# A helical minibinder against a bacterial globin

The binder covered a mixed surface on a bacterial globin: a helical face with exposed methionine and phenylalanine, a rim of charged side chains, and a proline-rich loop near the C-terminus. The starting design laid two helices across it.

Target sequence: MTDAGNGKTMLEHIGGQEPLRAFVEHFHHRVLSDELLSEMFTRAKPTHSAHLIAFFEEVMGGRKIYTQRHNGVEGLFDAHANLEITDAQRRRFVALMLEAADAVGLPNDERFRSALARRIETGSMFSMTLSRPGAERLWPWPPVGTYDW

Starting binder: MRDDRDRDYRDRDDDERRDREFEKLVLKKFKQLVKYLKRLRFKFIKLGVSEDDYYKFVIKALEDFFDKMLKKLRKLRAR

Folding the sequences together gives this model.
């Protein structure tokens, strides 16, 4: 049996779905008015915020709804294909995500914030790469997974 | 003053070119990784490795790949 609090998921650590939704919605509200990102996000599918909540719930150790409903990593490819995300846009995305964590008061202990930042940064690189013309699909694609922290 | 603005405009174009070259490099290396993982899948099937174990390997490989790419980018931008 594991104990010592290390059995908690990241989702449990932040307090569950409600803080997660507040985090994503704060980010989404800001991105729609951002000079660098607003056009891309305004033209995104209307369900983008819900997809982002589902993605983060799964990767933070919650239900596997992104994999079940959106085809896991293949869904990530479909969502980002041909967007041609620039590295400048990627860096702005990361900044707004981390600012949203501060704004809604997610835990600020070093373990959680280091894990969150790493996953947002690496995920943003994946999204940018998948957005390039010529990005190759991996068949079959894995689920999005739950990362250790 | 206006000459300084013209030089700043040129430097910004060079930075944008470097970003595009980095974006292209990451894509090139990602394609190589995907080809490797596809070939490895056939070996895992022949060895009787479970689909779950293959997926754990793929997820780890993707994480390590992008962590390496981020470290390269940080070094380039720390100057």
């Amino acid at each position: 049996m594991t104990d010592a609090g290390n059995g908690k998921t990241m989702l449990e650590h932040i307090g569950g779905q409600e803080p997660l939704r507040a985090f994503v919605e704060h980010f989404h509200h800001r991105v729609l008015s951002d000079e660098l990102l607003s056009e891309m996000f305004t033209r995104a599918k209307p369900t983008h915020s819900a997809h982002l909540i589902a993605f983060f719930e799964e990767v933070m150790g919650g239900r596997k709804i992104y994999t079940q409903r959106h085809n896991g990593v293949e869904g990530l490819f479909d969502a980002h294909a041909n967007l041609e995300i620039t590295d400048a846009q990627r860096r702005r995305f990361v900044a707004l995500m981390l600012e949203a964590a501060d704004a809604v008061g997610l835990p600020n202990d070093e373990r959680f914030r280091s894990a969150l930042a790493r996953r947002i940064e690496t995920g943003s690189m994946f999204s940018m790469t998948l957005s390039r013309p010529g990005a190759e699909r991996l068949w079959p694609w894995p689920p999005v997974g739950t990362y250790d922290w | 003053m206006r000459d300084d603005r013209d030089r700043d405009y040129r430097d910004r174009d060079d930075d944008e070119r470097r970003d595009r070259e980095f974006e292209k490099l990451v894509l090139k290396k990602f394609k190589q990784l995907v080809k490797y993982l596809k070939r490895l899948r056939f070996k895992f099937i022949k060895l009787g490795v479970s689909e779950d174990d293959y997926y754990k390997f793929v997820i780890k490989a993707l994480e390590d790949f992008f962590d390496k790419m981020l470290k390269k980018l940080r070094k380039l931008r720390a100057r």

All structures and binding effects were predictions, and experiments might show otherwise. Each variant was made from the reference, the best design at that point. Residues numbered above 79 belong to the target, and lower numbers to the binder unless marked.

## The charged rim

E23K with M69I was computed against the starting design and came out strongly negative for binding. E23 had formed a salt bridge with target R132, hydrogen-bonded to the D87 backbone and touched T86 and M128. K23 kept only M128, while I69 sat closer against M125. A lysine facing an arginine was a plausible cause, though neither mutation was tested alone.

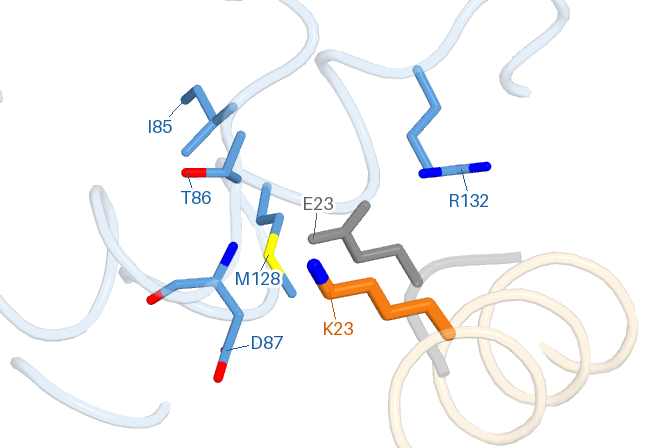
E23K beside target D87, M128 and R132, with the old side chain gray, the new one orange and target residues blue. Only one of the repeated predictions is pictured each time, with dashes for its possible hydrogen bonds; the text goes by what most predictions agree on, which may be fewer bonds.

R74Y probably left the binder holding the target about as tightly. Its salt bridge to target E121 became a hydrogen bond, and binder F22 gained contact with D87. A neutral partner for E121 seemed adequate.

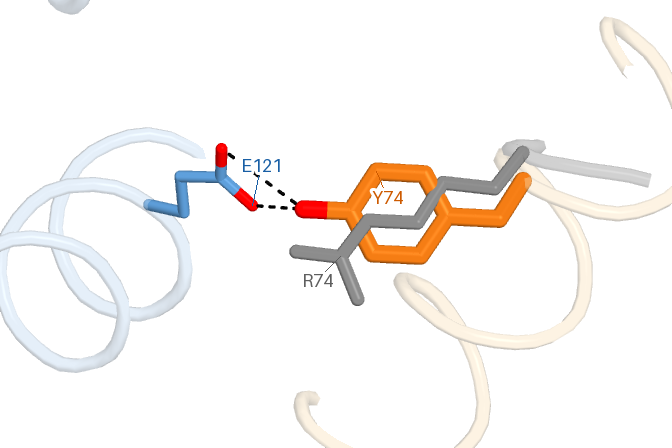
R74Y beside target E121.

In the D19G and K31E variant, predicted binding was diminished. G19 gave up the salt bridge to target R91. Position 31 lost its packing and backbone hydrogen bond with G134 and brought a negative charge near E136. Either change could have hurt, as could glycine's tendency to loosen a helix.

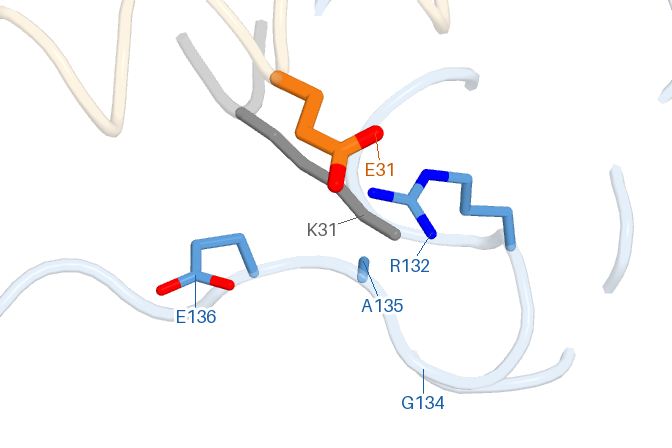
K31E beside target G134, A135 and E136.

Relative to the reference, E23K with L37V made the predicted interaction far weaker. The binder could not be placed reliably, so the fate of the E23 contacts and of L37's packing against target L138 was unknown. A second poor result with K23 added to the suspicion of repulsion from R132.

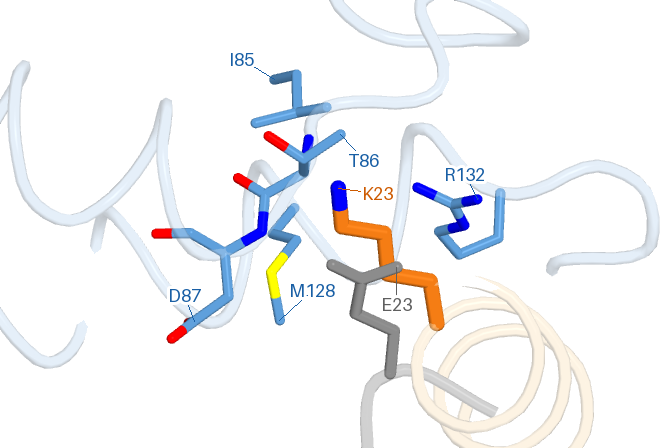
E23K, overlaid on the earlier pose, near target D87, M128 and R132.

## The helical face and adjoining loop

L62V was computed to be flat for binding. L62 had only grazed target F126, and valine rested against it without evident benefit.

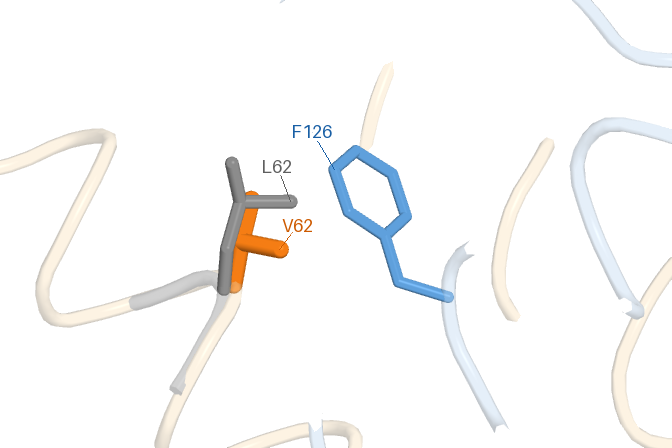
L62V beside target F126.

E63D was expected to leave binding about as tight. The shorter acid still paired with target R119. Elsewhere, the salt bridge from binder E23 to R132 disappeared at no clear cost.

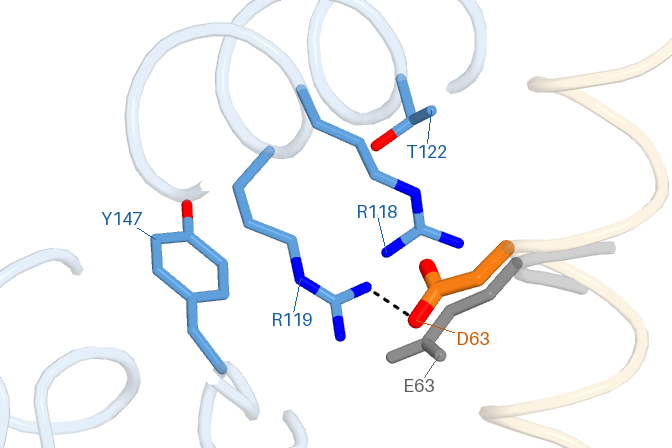
E63D beside target R118, R119 and T122.

With V34N and R41I, modelled binding declined. N34 stayed against target L138 and added a hydrogen bond to the R137 backbone, while binder K38 lost its contacts with both. I41 touched P140 as arginine had. A polar side chain may have suited L138 poorly, but the two mutations were not separated.

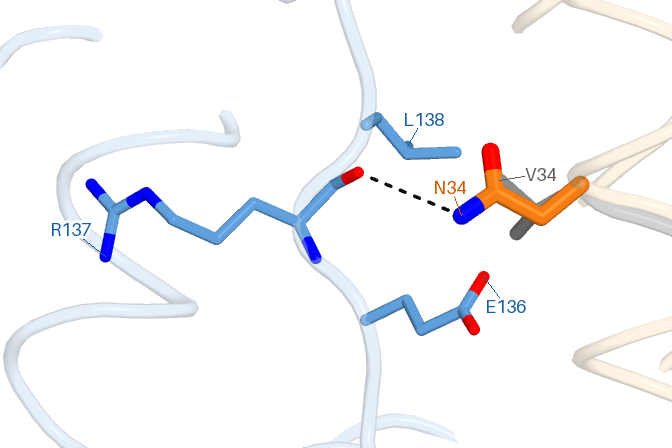
V34N beside target E136, R137 and L138.

Compared with the reference, E23Q made the predicted interaction stronger, and this variant became the new reference. Glutamine kept target M128, left T86 and D87, and replaced the R132 salt bridge with packing and a hydrogen bond. Elsewhere, binder F30 reached target F77, D67 hydrogen-bonded to T122 and L73 met M125. Removing a negative charge near D87 may have outweighed the lost ion pair.

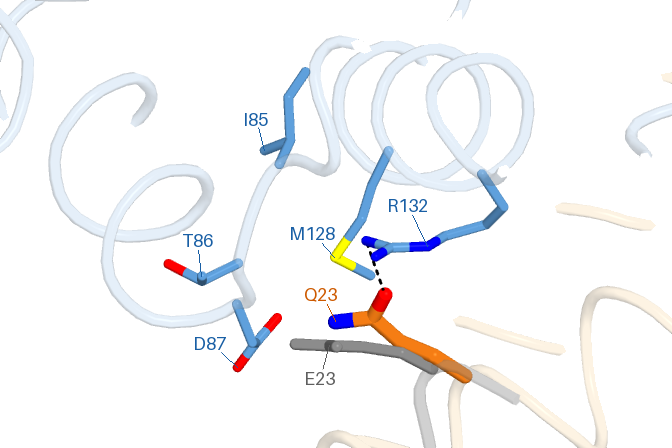
E23Q beside target D87, M128 and R132.

## The binder's second helix and N-terminus

L62Y with L70R was computed to be strongly negative for binding. L62 had lain just within reach of target F126 and L138, and L70 against E121 and M125. The variant had no dependable placement, so crowding by tyrosine or a charge forced against M125 remained guesses.

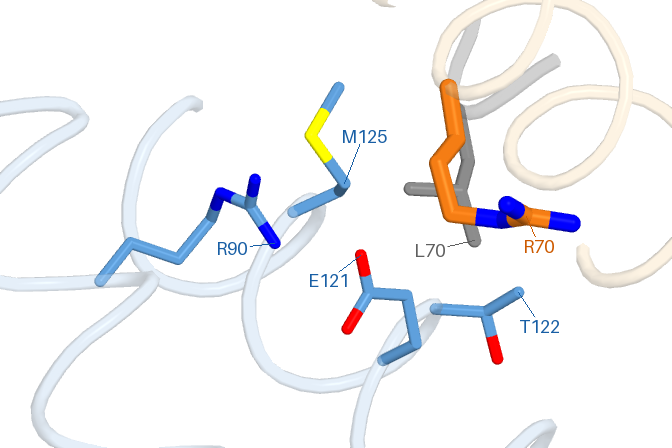
L70R near target R90, E121, T122 and M125.

D11E with Y55F probably left the binder's grip unchanged. Position 11 had no lasting target contact with either acid. F55 covered target P140 through P143 as tyrosine had, suggesting that the hydroxyl was dispensable.

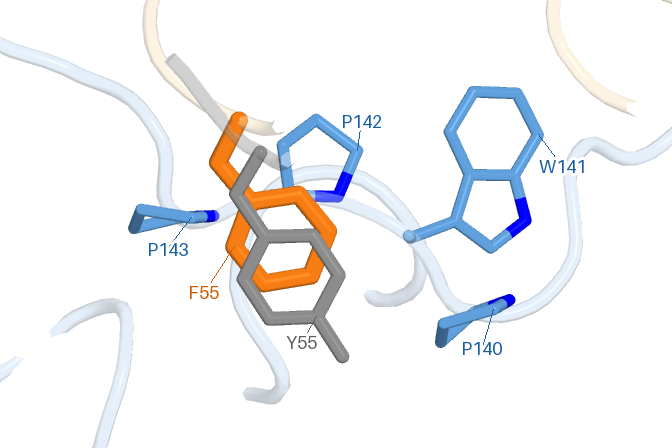
Y55F beside target P140, W141, P142 and P143.

In the M1N variant, predicted binding was preserved. Neither residue at the binder's N-terminus engaged the target consistently.

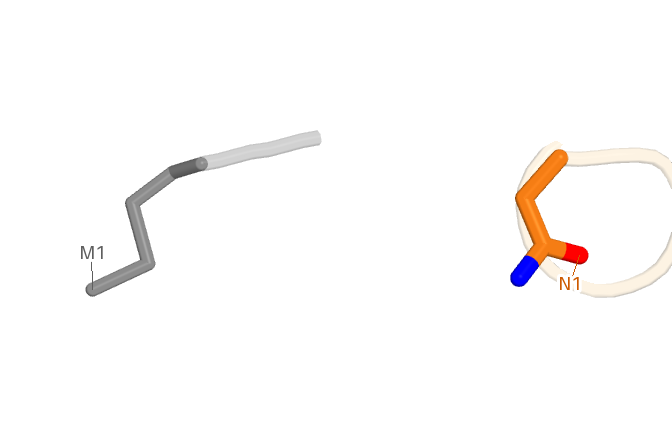
M1N, with the old binder overlaid on the new pose and no target residue close enough to draw.

## Around target R132 and the proline-rich loop

Relative to the reference, L27M with L37A made the modelled interaction weaker. M27 kept target R132 and A135 and added T129, whereas A37 scarcely reached L138. Binder V26 also left T129, and F30 left target F77. Thinner hydrophobic cover on L138 was a plausible cause, though M27 could have contributed.

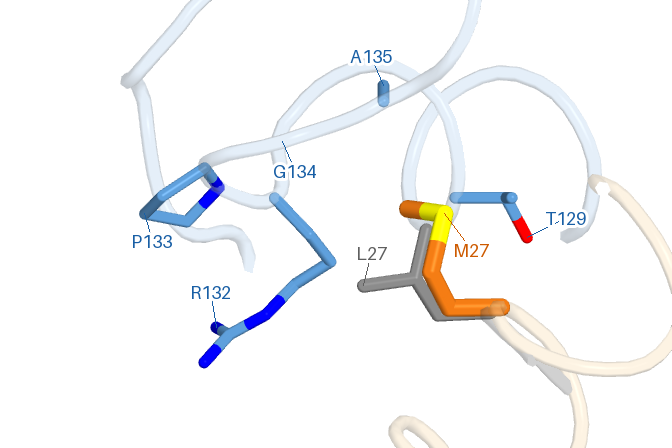
L27M beside target T129, R132 and A135.

Q23F with F30W was computed to be positive for binding, and both were carried forward. F23 lost glutamine's hydrogen bond but still lay against target M128 and R132. W30 kept L130, exchanged target F77, F126 and T129 for E136 and W141, and hydrogen-bonded to the E136 backbone. Aromatic rings pack well against methionine and arginine, and tryptophan offers a donor that phenylalanine lacks, so either mutation could have helped.

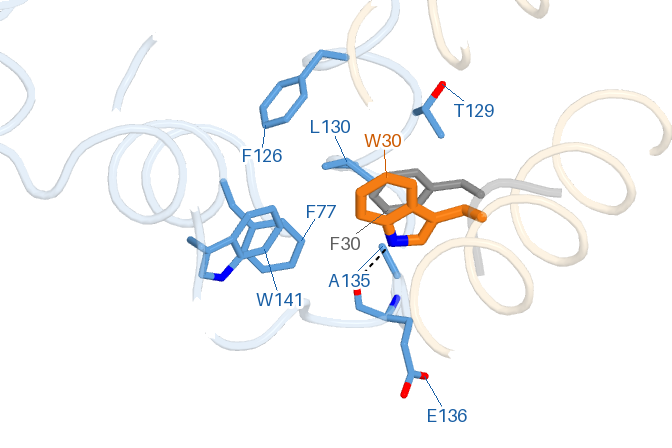
F30W among target F126, L130, E136 and W141.

L27S was predicted to leave binding about as tight as in the new reference. Leucine had rested on target R132 and A135, while serine only brushed R132. New contacts elsewhere, including binder F22 with M128 and W30 with T129, may have compensated.

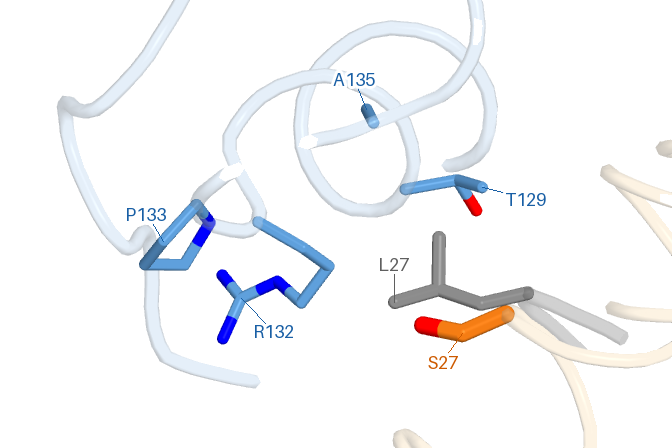
L27S beside target R132 and A135.

With W30T and R74N, predicted binding was greatly diminished. T30 touched only target T129, giving up the tryptophan's packing and hydrogen bond, and N74 lost the E121 salt bridge. Binder F23 also slipped off R132. Since R74Y had been tolerated, the smaller side chain at 30 was the likelier cause, although it was not isolated.

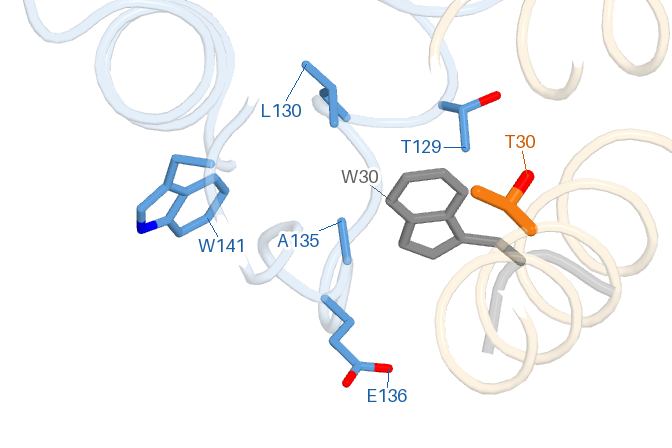
W30T among target T129, L130, E136 and W141.

Against the reference, Y55Q with R74Q made the computed interaction neither stronger nor weaker. Q55 kept target P143 but lost P140 and P142, and Q74 hardly reached E121. The contacts did not explain why these losses were tolerated.

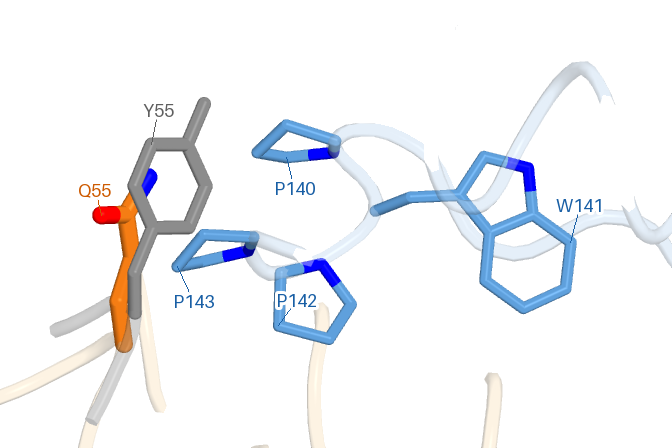
Y55Q beside target P140, P142 and P143.

F22Y with L27W was computed to be positive for binding, and the variant became the reference. Y22 kept target M125, added M128 and hydrogen-bonded to T129. W27 spread over G134 as well as R132 and A135. Nearer the binder's N-terminus, D15 gained a salt bridge to R91 and D19 a hydrogen bond to the D87 backbone. The new hydroxyl, the broader ring or both may have seated the first helix better.

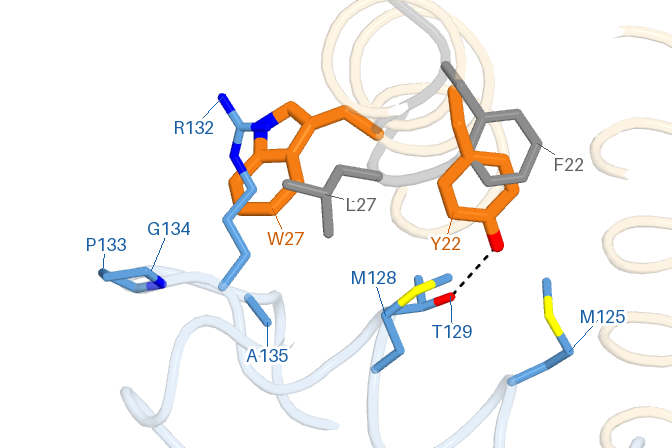
F22Y and L27W beside target M125, M128, T129, R132, G134 and A135.

I59M was predicted to leave the binder holding the target less tightly. Methionine kept target P142 but exchanged P143 and G145 for V144. Binder L62 lost P142, although K38 regained R137 and L138. Compact, branched isoleucine may have fitted the prolines better than a long, flexible chain.

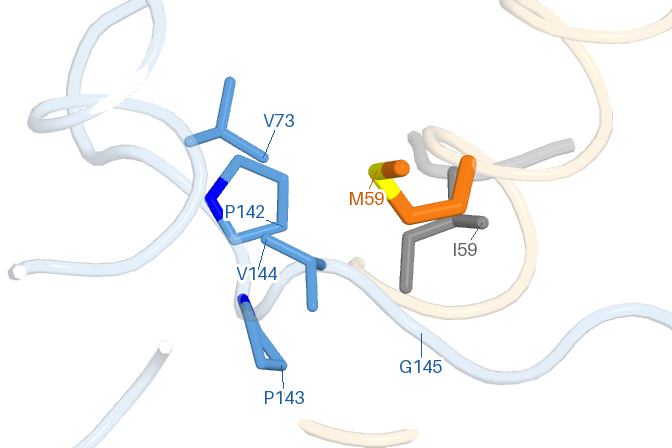
I59M beside target P142, P143, V144 and G145.

## The whole interface

The best design was the variant that added F22Y and L27W. It differed from the start by F22Y, E23F (by way of E23Q), L27W and F30W. Its predicted binding was far better, and its interface was modelled with confidence.

Final binder: MRDDRDRDYRDRDDDERRDREYFKLVWKKWKQLVKYLKRLRFKFIKLGVSEDDYYKFVIKALEDFFDKMLKKLRKLRAR

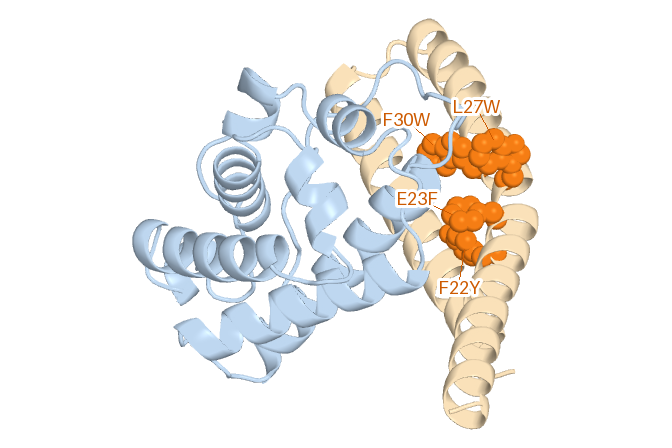
The final complex, with the target pale blue, the binder pale orange and side chains that differ from the start as orange spheres.

The predictions favored an aromatic face on the binder's first helix: Y22 and F23 around target M128 and T129, W27 over R132 to A135, and W30 against L130 and W141 with a hydrogen bond to the E136 backbone. These arrived in pairs, so their individual shares stayed unknown, and position 27 also tolerated serine. Position 23 did best with a neutral side chain able to lie against R132, and position 59 preferred isoleucine to methionine.

The favored design also kept hydrophobic V34 and L37 on target L138, F66 and L70 on the patch around M125, and acids at 63 and 67 facing R119 and R118, though 66 and 67 were never varied. Positions 55 and 74 accepted some substitutions. The predictions argued against lysine at 23 and, on thinner evidence from paired mutations, against glycine at 19, small residues at 30 or 37, an acid at 31, V34N with R41I, and L62Y with L70R.